STAS domain-containing protein, from Micromonosporaceae: MTTRELRRVALDGELTIMTAAESKERLLTALPGSGGLRVDLAGVEEIDTAGLQVLLLTRREAESMSLPFELTAPAPGVAAVLALAGLTTAEEQ
Starting antibody, heavy then light chain, each numbered straight through from its first residue: VH: EVKLVESGGGLVKPGGSLKLSCTASGITLSDFFMSWVRQIPEKRLEWVASISPYEFILYPDSVKGRFTISRDNVRNILYLQMSSLRSEDTALYYCARGSLFEYWGQGTLVTVSS VL: DIVMTQAAFSNPVTLGTSASISCRSTKSIEDEDGDTFLYWYLQKPGQSPQLLIYQNTNLFSGVPDRFSSSGSGTDFTLRISRVEAEDVGVYYCAQWYEGPLTFGGGTKLEIK

Backbone model:
């Protein structure tokens, strides 16, 4: 039984240097008022180092507040990048 | 026991500045999402500013550019620096702990009047 | 900004009976998973606000289970069964579905 509900944020398209500032704002503003964050990556077609840093920052913030942080449904190419950074999906851990 | 105590309120003229403090005991402020919320007496509550453990900062448009939230992690004090004050900023200012605003202090009154 | 609307006063209630307080939002605050980002706070006379309910259905630690919240989309109701004298105060709804966080104008619970 969970006592809090995670807020779902679906990202799509690019999670790259071109979109990092917007994605950072969306993810970080979704943490307050939530019981944690579930980031749905099913629509993400491309990720670079800047996009990865956004996800790592968001995880660090969530962890500091003792909130769960989940990544779901990455495409294989995105999943490979996440694995290199030590970011696991809810299904793989 | 968690205790939050605001201070620094007072009477100030329009256009002036004021710095509020929130001291905390029983918790380390940098472990929590911390906020300032204000209340016009017997009226609406309004969120004013928030700061996260890694210093991600949020403001509503009504105060953006005029107010600055900050935190002194060594002294365990949360601040709100207010500038370009207007009569609409007259309110009781609370600090609040947590991403759900779980705990509130007792507030410090700011009066902006000629 | 999402505006949260409450009536300034509840219908007066007799101690020991039920009270209901309504809150409406100008936009749905329910996500696609059905989770609603609605919050209830109580401000007792002379006190600061205290959290009662978060995310519509979750009772905060230490809050009596005679408090409950229901509703979806844009219409929400806080229900207090067996109203006690200590329940007197102003009840605020709030949303943080999207920024900025916004509060309703508050509803004063009246006894009698």
């Amino acid at each position: 039984m969970t006592t809090r509900e995670l807020r779902r944020v679906a990202l799509d398209g690019e999670l790259t240097i071109m979109t990092a500032a917007e994605s950072k704002e969306r993810l970080l503003t979704a943490l307050p008022g939530s019981g944690g964050l579930r980031v749905d990556l099913a629509g993400v077609e491309e990720i670079d180092t800047a996009g990865l840093q956004v996800l790592l920052l968001t995880r660090r913030e969530a962890e500091s507040m003792s909130l769960p942080f989940e990544l779901t449904a990455p495409a294989p190419g995105v999943a490979a990048v996440l694995a290199l950074a030590g970011l696991t999906t809810a299904e793989e851990q | 026991e968690v205790k939050l105590v605001e201070s620094g309120g007072g009477l100030v003229k329009p256009g002036g500045s004021l710095k509020l403090s929130c001291t905390a005991s029983g918790i380390t402020l940098s472990d929590f999402f911390m906020s300032w919320v204000r209340q016009i007496p017997e009226k609406r509550l309004e969120w004013v500013a928030s700061i996260s453990p890694y210093e991600f900062i949020l403001y509503p448009d009504s105060v953006k550019g005029r107010f600055t939230i900050s935190r002194d992690n060594v002294r365990n004090i949360l601040y709100l620096q207010m500038s370009s004050l207007r009569s609409e900023d007259t309110a009781l200012y609370y600090c609040a702990r947590g991403s759900l605003f779980e705990y509130w202090g007792q507030g410090t009154l700011v009066t902006v009047s000629s | 900004d999402i505006v949260m609307t409450q009536a300034a006063f509840s219908n007066p209630v007799t101690l020991g009976t039920s009270a209901s307080i309504s809150c409406r939002s100008t936009k749905s605050i329910e996500d696609e998973d059905g989770d609603t980002f609605l919050y209830w706070y109580l401000q007792k006379p002379g006190q600061s606000p205290q959290l009662l309910i978060y995310q519509n259905t979750n009772l905060f630690s230490g809050v009596p289970d005679r408090f409950s919240s229901s509703g979806s989309g844009t219409d929400f109701t806080l229900r207090i069964s067996r109203v006690e004298a200590e329940d007197v105060g102003v009840y605020y709804c709030a949303q943080w579905y999207e920024g900025p966080l916004t509060f309703g104008g508050g509803t004063k619970l009246e006894i009698k």
Every structure and every change in binding on this page is a computer prediction; nothing has been measured at the bench.

## Variant 1: light Tyr54 and Gln55

Bearing the light-chain replacements tyrosine 54 to asparagine and glutamine 55 to lysine, the binder is predicted to bind the target with about unchanged strength. The parent sequence stays as it was.

Tyr54 is a light framework residue that lies against the target's Arg4, and Asn54 loses that contact. Gln55, in CDR-L2, uses its side chain to hydrogen-bond to the backbone of the target's Glu5. Lys55 makes the same bond and still rests on Glu5. The likely reading is that the Tyr54 contact contributes little, and that position 55 accepts another long polar side chain.

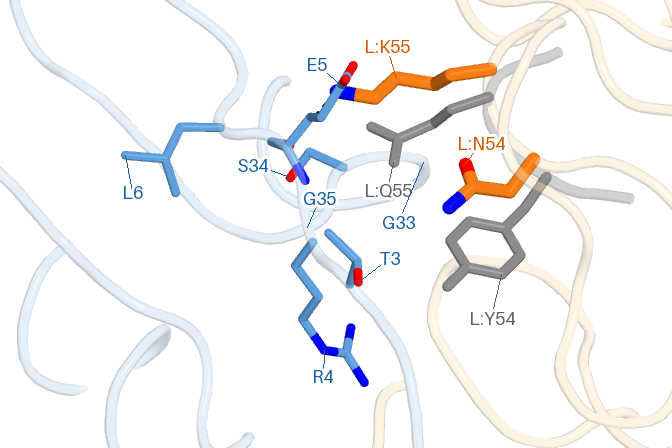
Close-up of light tyrosine 54 to asparagine and glutamine 55 to lysine near target residues Arg4, Glu5 and Leu6, with the old side chains in gray, the new ones in orange and the target in blue. Throughout, dashed lines are the polar contacts of just the one model drawn; the text follows the consensus of the predictions, so the two can differ.

## Variant 2: heavy Ser52 and Tyr54

Modeling suggests that, upon replacement of heavy serine 52 with alanine and heavy tyrosine 54 with threonine, the binder loses a great deal of affinity for the target. The parent sequence is kept.

Both residues sit in CDR-H2. In the parent, Ser52 hydrogen-bonds to the target's Glu61. Tyr54 covers Arg60, Glu61 and Ser64, and its own backbone also bonds to Glu61. The model finds no dependable bound arrangement for the variant, so there are no new contacts to compare. Alanine has no hydroxyl with which to replace the serine bond, and threonine has no aromatic ring; either loss could matter, and the pair cannot be separated here.

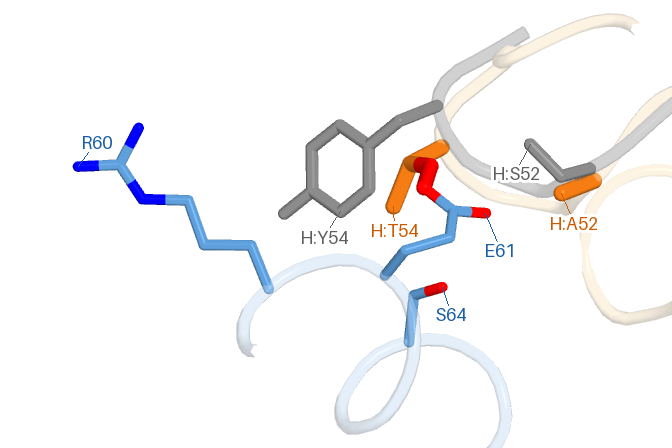
Close-up of heavy serine 52 to alanine and tyrosine 54 to threonine beside target residues Arg60, Glu61 and Ser64.

## Variant 3: heavy Tyr54 and Phe56

With heavy tyrosine 54 to phenylalanine and heavy phenylalanine 56 to tyrosine, the predicted affinity of the binder for the target stays roughly where it was. Neither replacement is carried forward.

Phe54 still lies over the target's Arg60 and Glu61 and keeps the backbone bond to Glu61, though it no longer reaches Ser64. At the other end of CDR-H2, Phe56 rests on Leu28 and Thr29, while Tyr56 rests on Lys24 and Leu28. In the light chain, Asp33 comes up against Arg8. Both positions remain aromatic, which probably explains why so little changes.

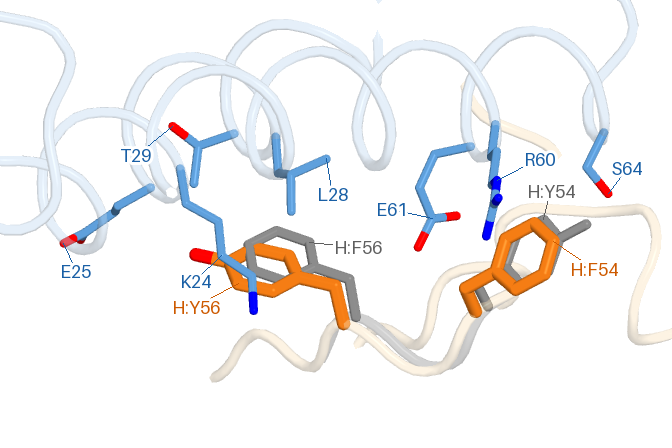
Close-up of heavy tyrosine 54 to phenylalanine and phenylalanine 56 to tyrosine, with target residues Lys24, Leu28, Arg60 and Glu61 among those drawn.

## Variant 4: heavy Phe33 and light Asp35

Bearing heavy phenylalanine 33 to tyrosine and light aspartate 35 to asparagine, the binder is predicted to bind the target more strongly. Both replacements enter the parent sequence.

Light residue 35 is in CDR-L1. Asp35 sits against the target's Glu5, placing two negative charges close together. Asn35 stays against Glu5 without the charge, and its side chain hydrogen-bonds to the backbone of Arg4 and Leu6. Relief of that repulsion is a plausible source of the gain. In CDR-H1, Tyr33 covers the same Pro32 and Met65 as Phe33 did, so the contacts show no clear benefit there, but the pair does not isolate either replacement. Heavy Phe56 also comes to rest on Glu25.

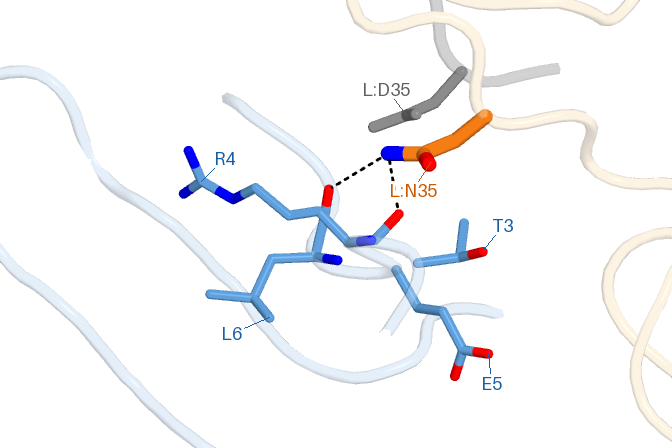
Close-up of light aspartate 35 to asparagine near target residues Arg4, Glu5 and Leu6.

## Variant 5: heavy Pro53 and Phe56

Modeling suggests that, upon replacement of heavy proline 53 with histidine and heavy phenylalanine 56 with aspartate, the binder loses affinity for the target by a wide margin. The parent sequence is unchanged.

Both positions are in CDR-H2. Pro53 rests on the target's Ser64, and Phe56 on Glu25 and Leu28. The variant has no reliable predicted pose, so its contacts cannot be read. Aspartate gives up the greasy ring that covers Leu28 and brings a negative charge towards Glu25, a likely problem. The part played by His53 remains open.

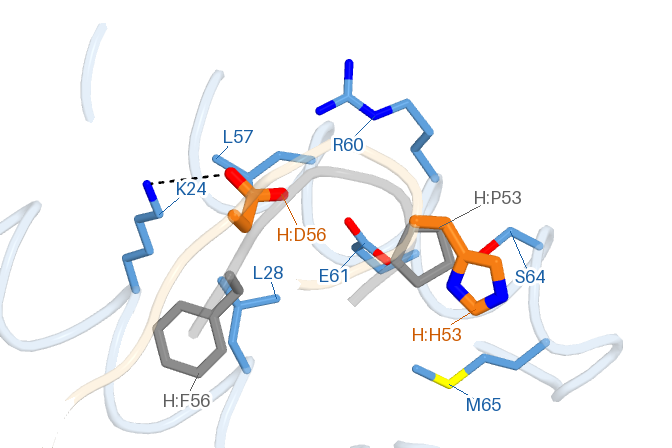
Close-up of heavy proline 53 to histidine and phenylalanine 56 to aspartate, with target residues Leu28, Arg60, Glu61 and Ser64 among those drawn.

## Variant 6: heavy Leu100 and light Phe37

With heavy leucine 100 to aspartate and light phenylalanine 37 to aspartate, the predicted affinity of the binder for the target falls steeply. Neither replacement is kept.

Leu100, in CDR-H3, rests on the target's Gly33. Phe37, in CDR-L1, covers Arg7 and Ser34. With both changed, the model cannot place the binder with any confidence. Two nonpolar side chains give way to small charged ones, and the lost nonpolar surface is the probable cause. Asp37 might have been expected to suit the positive Arg7, but any such attraction does not rescue the pair.

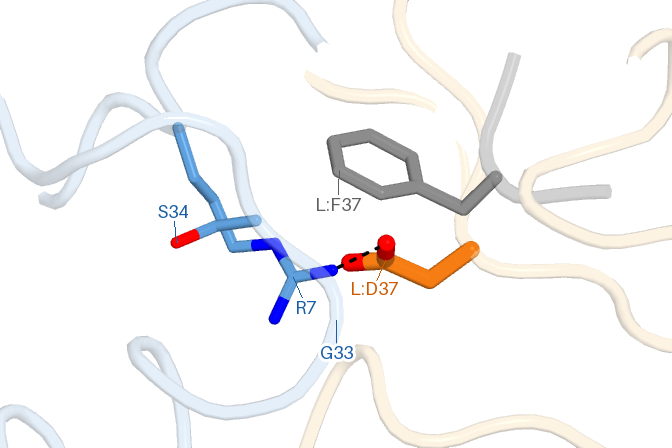
Close-up of light phenylalanine 37 to aspartate near target residues Arg7, Gly33 and Ser34.

## Variant 7: heavy Pro53 and light Phe37

Bearing heavy proline 53 to valine and light phenylalanine 37 to tyrosine, the binder is predicted to bind the target more strongly. Both replacements join the parent sequence.

Val53 rests on the target's Ser64, just as Pro53 did. Tyr37 stays on Arg7 but leaves Ser34. Elsewhere in the light chain, the salt bridge to Arg8 passes from Glu32 to Asp33, and Tyr97 loses its backbone bond to Arg7. This tally shows no net gain, so the contacts do not explain the improvement. They show only that both replacements preserve the general character of the site: nonpolar at heavy 53, aromatic at light 37.

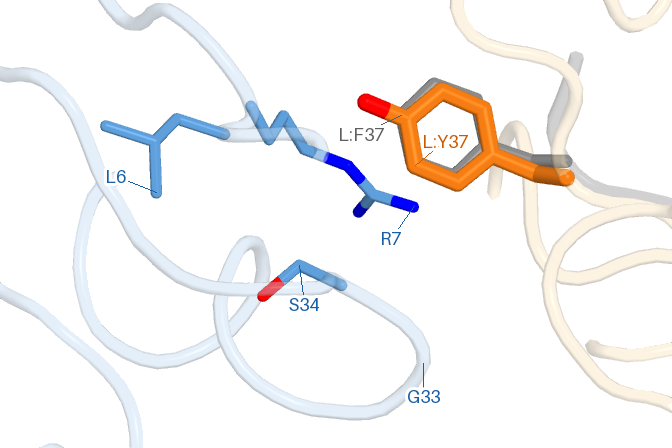
Close-up of light phenylalanine 37 to tyrosine near target residues Leu6, Arg7, Gly33 and Ser34.

## Variant 8: light Tyr37 and Trp96

Modeling suggests that, upon replacement of light tyrosine 37 and light tryptophan 96 with leucine, the binder loses a great deal of affinity for the target. The parent sequence stands.

Leu37 still touches the target's Arg7. Trp96, in CDR-L3, covers Pro32 and Gly33 while its backbone bonds to Arg7; Leu96 keeps the backbone bond and Gly33 but gives up Pro32. Several polar contacts appear: Glu32 bridges to Arg8, Asp33 moves its salt bridge from Arg8 to Arg38, and the Gln55 side chain bonds to the backbone of Gly33. None of this offsets the loss, which probably reflects the missing aromatic surface.

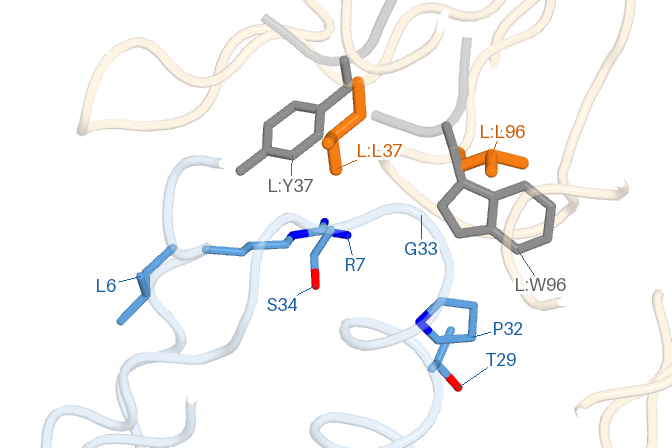
Close-up of light tyrosine 37 to leucine and tryptophan 96 to leucine, with target residues Arg7, Pro32 and Gly33 among those drawn.

## Variant 9: heavy Tyr33 and light Tyr54

With heavy tyrosine 33 to phenylalanine and light tyrosine 54 to arginine, the predicted affinity of the binder for the target stays about where it was. The parent sequence is retained.

Phe33 covers the target's Pro32 and Met65 exactly as Tyr33 does. Light Tyr54 has only a glancing contact with Thr2, whereas Arg54 forms a salt bridge with Glu5. Light Glu32 also bridges to Arg8, and light Asn58 hydrogen-bonds to Glu5. These extra polar contacts bring no predicted gain, perhaps because they lie where water can compete for the same charges.

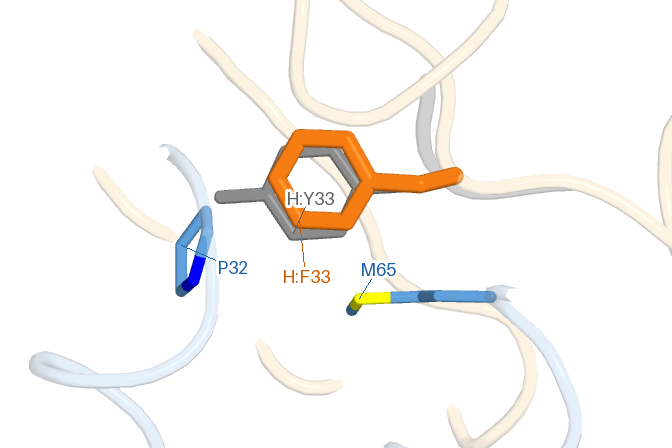
Close-up of heavy tyrosine 33 to phenylalanine beside target residues Pro32 and Met65.

## Variant 10: heavy Tyr33 and light Tyr97

Bearing heavy tyrosine 33 to aspartate and light tyrosine 97 to asparagine, the binder is predicted to bind the target far less strongly. The parent sequence does not change.

Tyr33 covers the target's Pro32 and Met65, while Tyr97, in CDR-L3, only grazes Arg7. The variant yields no trustworthy pose. Aspartate is small and charged, a poor substitute for an aromatic ring against nonpolar Pro32 and Met65, so it is the likelier culprit, though Asn97 is not cleared.

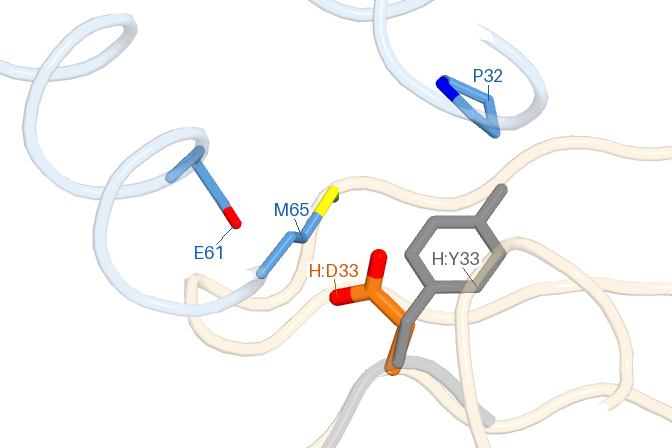
Close-up of heavy tyrosine 33 to aspartate, with the variant laid onto the earlier design's pose, near target residues Pro32, Glu61 and Met65.

## Variant 11: heavy Ser99 and light Asp33

Modeling suggests that, upon replacement of heavy serine 99 with threonine and light aspartate 33 with asparagine, the binder loses affinity for the target. Neither replacement is adopted.

Ser99, in CDR-H3, rests on the target's Pro32. Thr99 touches Pro32 and Met65 and has a backbone-to-backbone hydrogen bond with Gly33, so nothing is visibly lost there. Light Asp33, in CDR-L1, forms a salt bridge with Arg8; Asn33 hardly meets that residue, and Glu32 takes over the bridge. One negative charge fewer beside Arg8 may account for the drop, but the two replacements are not tested apart.

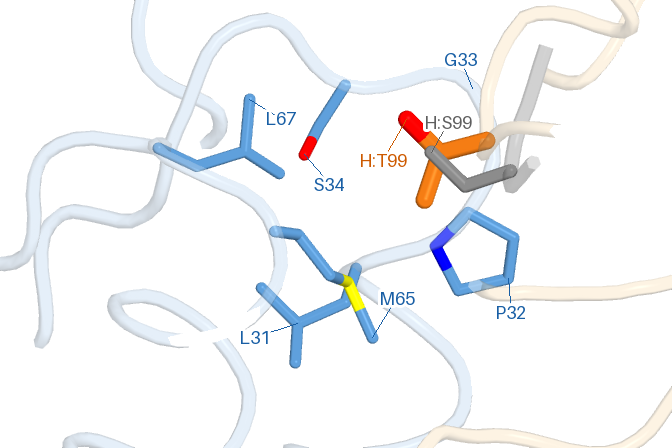
Close-up of heavy serine 99 to threonine, with target residues Pro32, Gly33 and Met65 among those drawn.

## Variant 12: heavy Phe101 and light Tyr54

With heavy phenylalanine 101 to leucine and light tyrosine 54 to lysine, the predicted affinity of the binder for the target rises. The parent sequence takes up both.

Neither new side chain touches the target steadily. Phe101, in CDR-H3, had no lasting contact either, and Tyr54 merely brushed Thr2. The differences lie elsewhere: heavy Ser99 rests on Met65, light Glu32 bridges to Arg8, and the backbone of light Tyr97 bonds to Arg7. How the replacements would bring these about is not evident, so the gain stays unexplained.

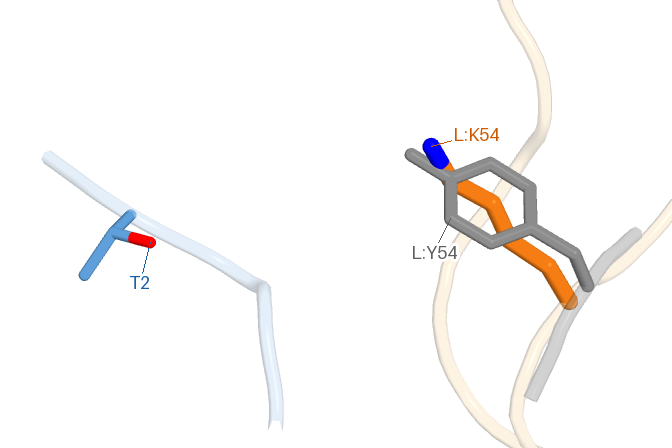
Close-up of light tyrosine 54 to lysine near target residue Thr2.

## Variant 13: heavy Ser52 and Tyr54

Bearing heavy serine 52 to valine and heavy tyrosine 54 to valine, the binder is predicted to bind the target far less strongly. The parent sequence is kept.

Ser52 hydrogen-bonds to the target's Glu61, and Tyr54 lies over Leu57, Arg60 and Glu61 with its backbone bonded to Glu61. No firm pose emerges for the variant. Valine can neither make the serine's side-chain bond nor supply a ring, so both losses are candidates.

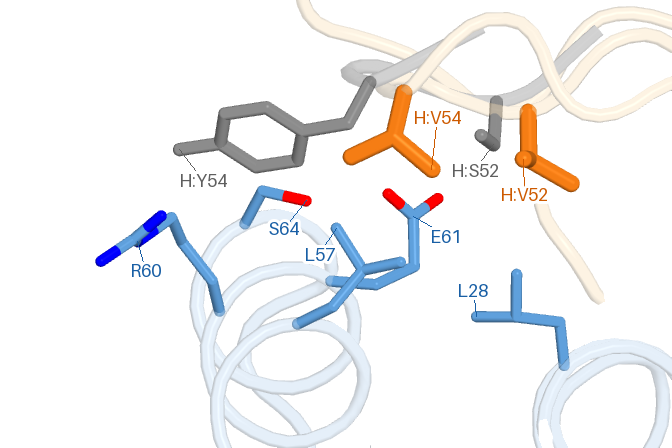
Close-up of heavy serine 52 to valine and tyrosine 54 to valine, with target residues Leu57, Arg60 and Glu61 among those drawn.

## Variant 14: heavy Tyr54 and Phe56

Modeling suggests that, upon replacement of heavy tyrosine 54 with aspartate and heavy phenylalanine 56 with valine, the binder loses affinity for the target by a wide margin. The parent sequence remains.

Tyr54 covers Leu57, Arg60 and Glu61 on the target; Phe56 covers Glu25 and Leu28. The bound arrangement cannot be predicted with confidence. Two aromatic rings disappear together, and Asp54 would also bring a negative charge near Glu61, which probably hurts despite Arg60 close by.

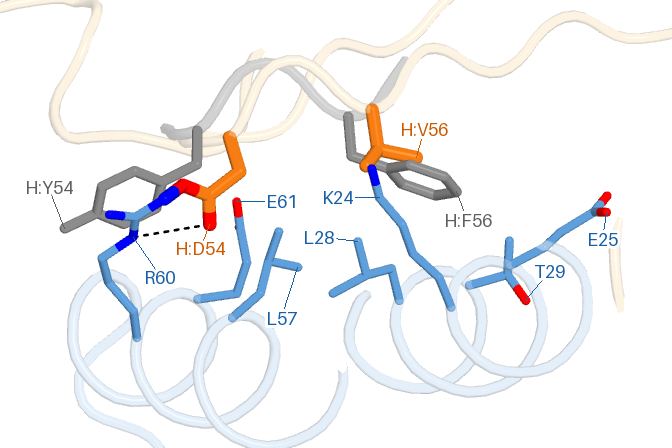
Close-up of heavy tyrosine 54 to aspartate and phenylalanine 56 to valine, with target residues Glu25, Leu28, Arg60 and Glu61 among those drawn.

## Variant 15: heavy Tyr33 and Val53

With heavy tyrosine 33 to serine and heavy valine 53 to tyrosine, the predicted affinity of the binder for the target falls sharply. Neither replacement goes forward.

Tyr33 covers the target's Pro32 and Met65, and Val53 rests on Ser64. The model gives no settled pose. Serine is too small and polar to replace the ring over Pro32 and Met65, a likely reason for the fall. Tyr53 is much bulkier than valine and may also fit poorly.

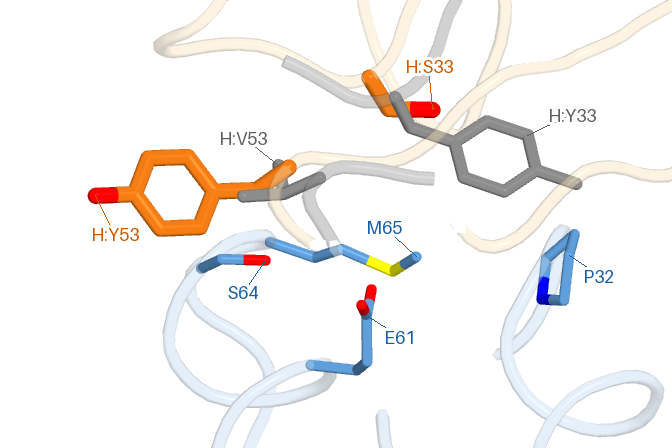
Close-up of heavy tyrosine 33 to serine and valine 53 to tyrosine near target residues Pro32, Glu61, Ser64 and Met65.

## Variant 16: heavy Tyr54 and light Tyr39

Bearing heavy tyrosine 54 to methionine and light tyrosine 39 to phenylalanine, the binder is predicted to bind the target less strongly. The parent sequence is left as it was.

Met54 keeps Leu57, Glu61 and the backbone bond to Glu61 but loses Arg60. Light Tyr39, in CDR-L1, rests on Gly33 and hydrogen-bonds to its backbone; Phe39 still rests there, but without a hydroxyl it cannot make the bond. The light Gln55 side chain switches its bond from the backbone of Glu5 to that of Gly33. The lost ring and the lost hydroxyl may each contribute.

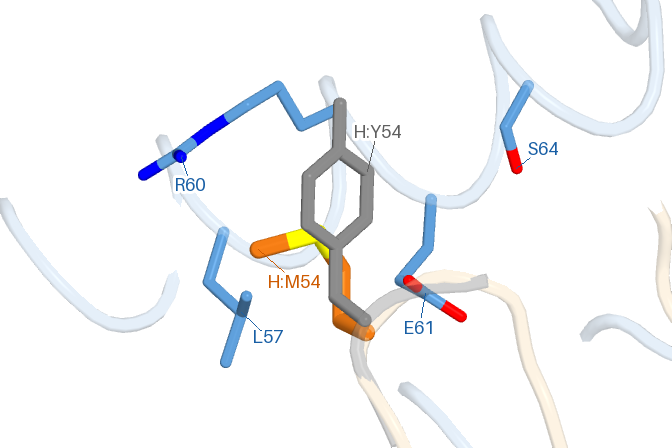
Close-up of heavy tyrosine 54 to methionine near target residues Leu57, Arg60, Glu61 and Ser64.

## The best design and what the target wants

The best design is the parent sequence as it stood after variant 12, predicted to bind far more strongly than the start. It carries tyrosine 33, valine 53 and leucine 101 in the heavy chain, and asparagine 35, tyrosine 37 and lysine 54 in the light chain.

Final antibody, heavy then light chain: VH: EVKLVESGGGLVKPGGSLKLSCTASGITLSDFYMSWVRQIPEKRLEWVASISVYEFILYPDSVKGRFTISRDNVRNILYLQMSSLRSEDTALYYCARGSLLEYWGQGTLVTVSS VL: DIVMTQAAFSNPVTLGTSASISCRSTKSIEDEDGNTYLYWYLQKPGQSPQLLIKQNTNLFSGVPDRFSSSGSGTDFTLRISRVEAEDVGVYYCAQWYEGPLTFGGGTKLEIK

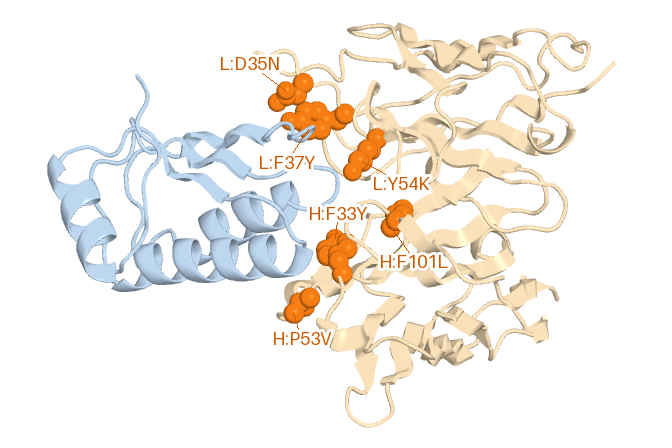
The whole final complex, with the target in pale blue, the binder in pale orange and the side chains that differ from the start as orange spheres.

The predictions favor aromatic side chains at the core of the interface. Heavy 33 wants tyrosine or phenylalanine over Pro32 and Met65. Heavy 54 wants a ring over Leu57, Arg60 and Glu61, and heavy 56 one over Glu25 and Leu28. Light 37 wants a ring on Arg7, and light 96 keeps its tryptophan on Pro32 and Gly33. Small, charged or merely aliphatic stand-ins at these positions appear only in weaker variants, though always alongside a second replacement.

Polar groups matter where they have a definite partner. Heavy Ser52 bonds to Glu61, and light Tyr39 to the backbone of Gly33; both are worth keeping, although neither was tested alone. Near Glu5, a neutral asparagine at light 35 looks better than aspartate. Near Arg8, the acids at light 32 and 33 look useful.

Heavy 53 seems to suit a compact nonpolar residue, and heavy 100 a leucine; aspartate at 100 is best avoided. Light 54 lies at the edge and tolerates several polar residues. Lysine there, like leucine at heavy 101, is part of the best design for reasons the contacts do not reveal.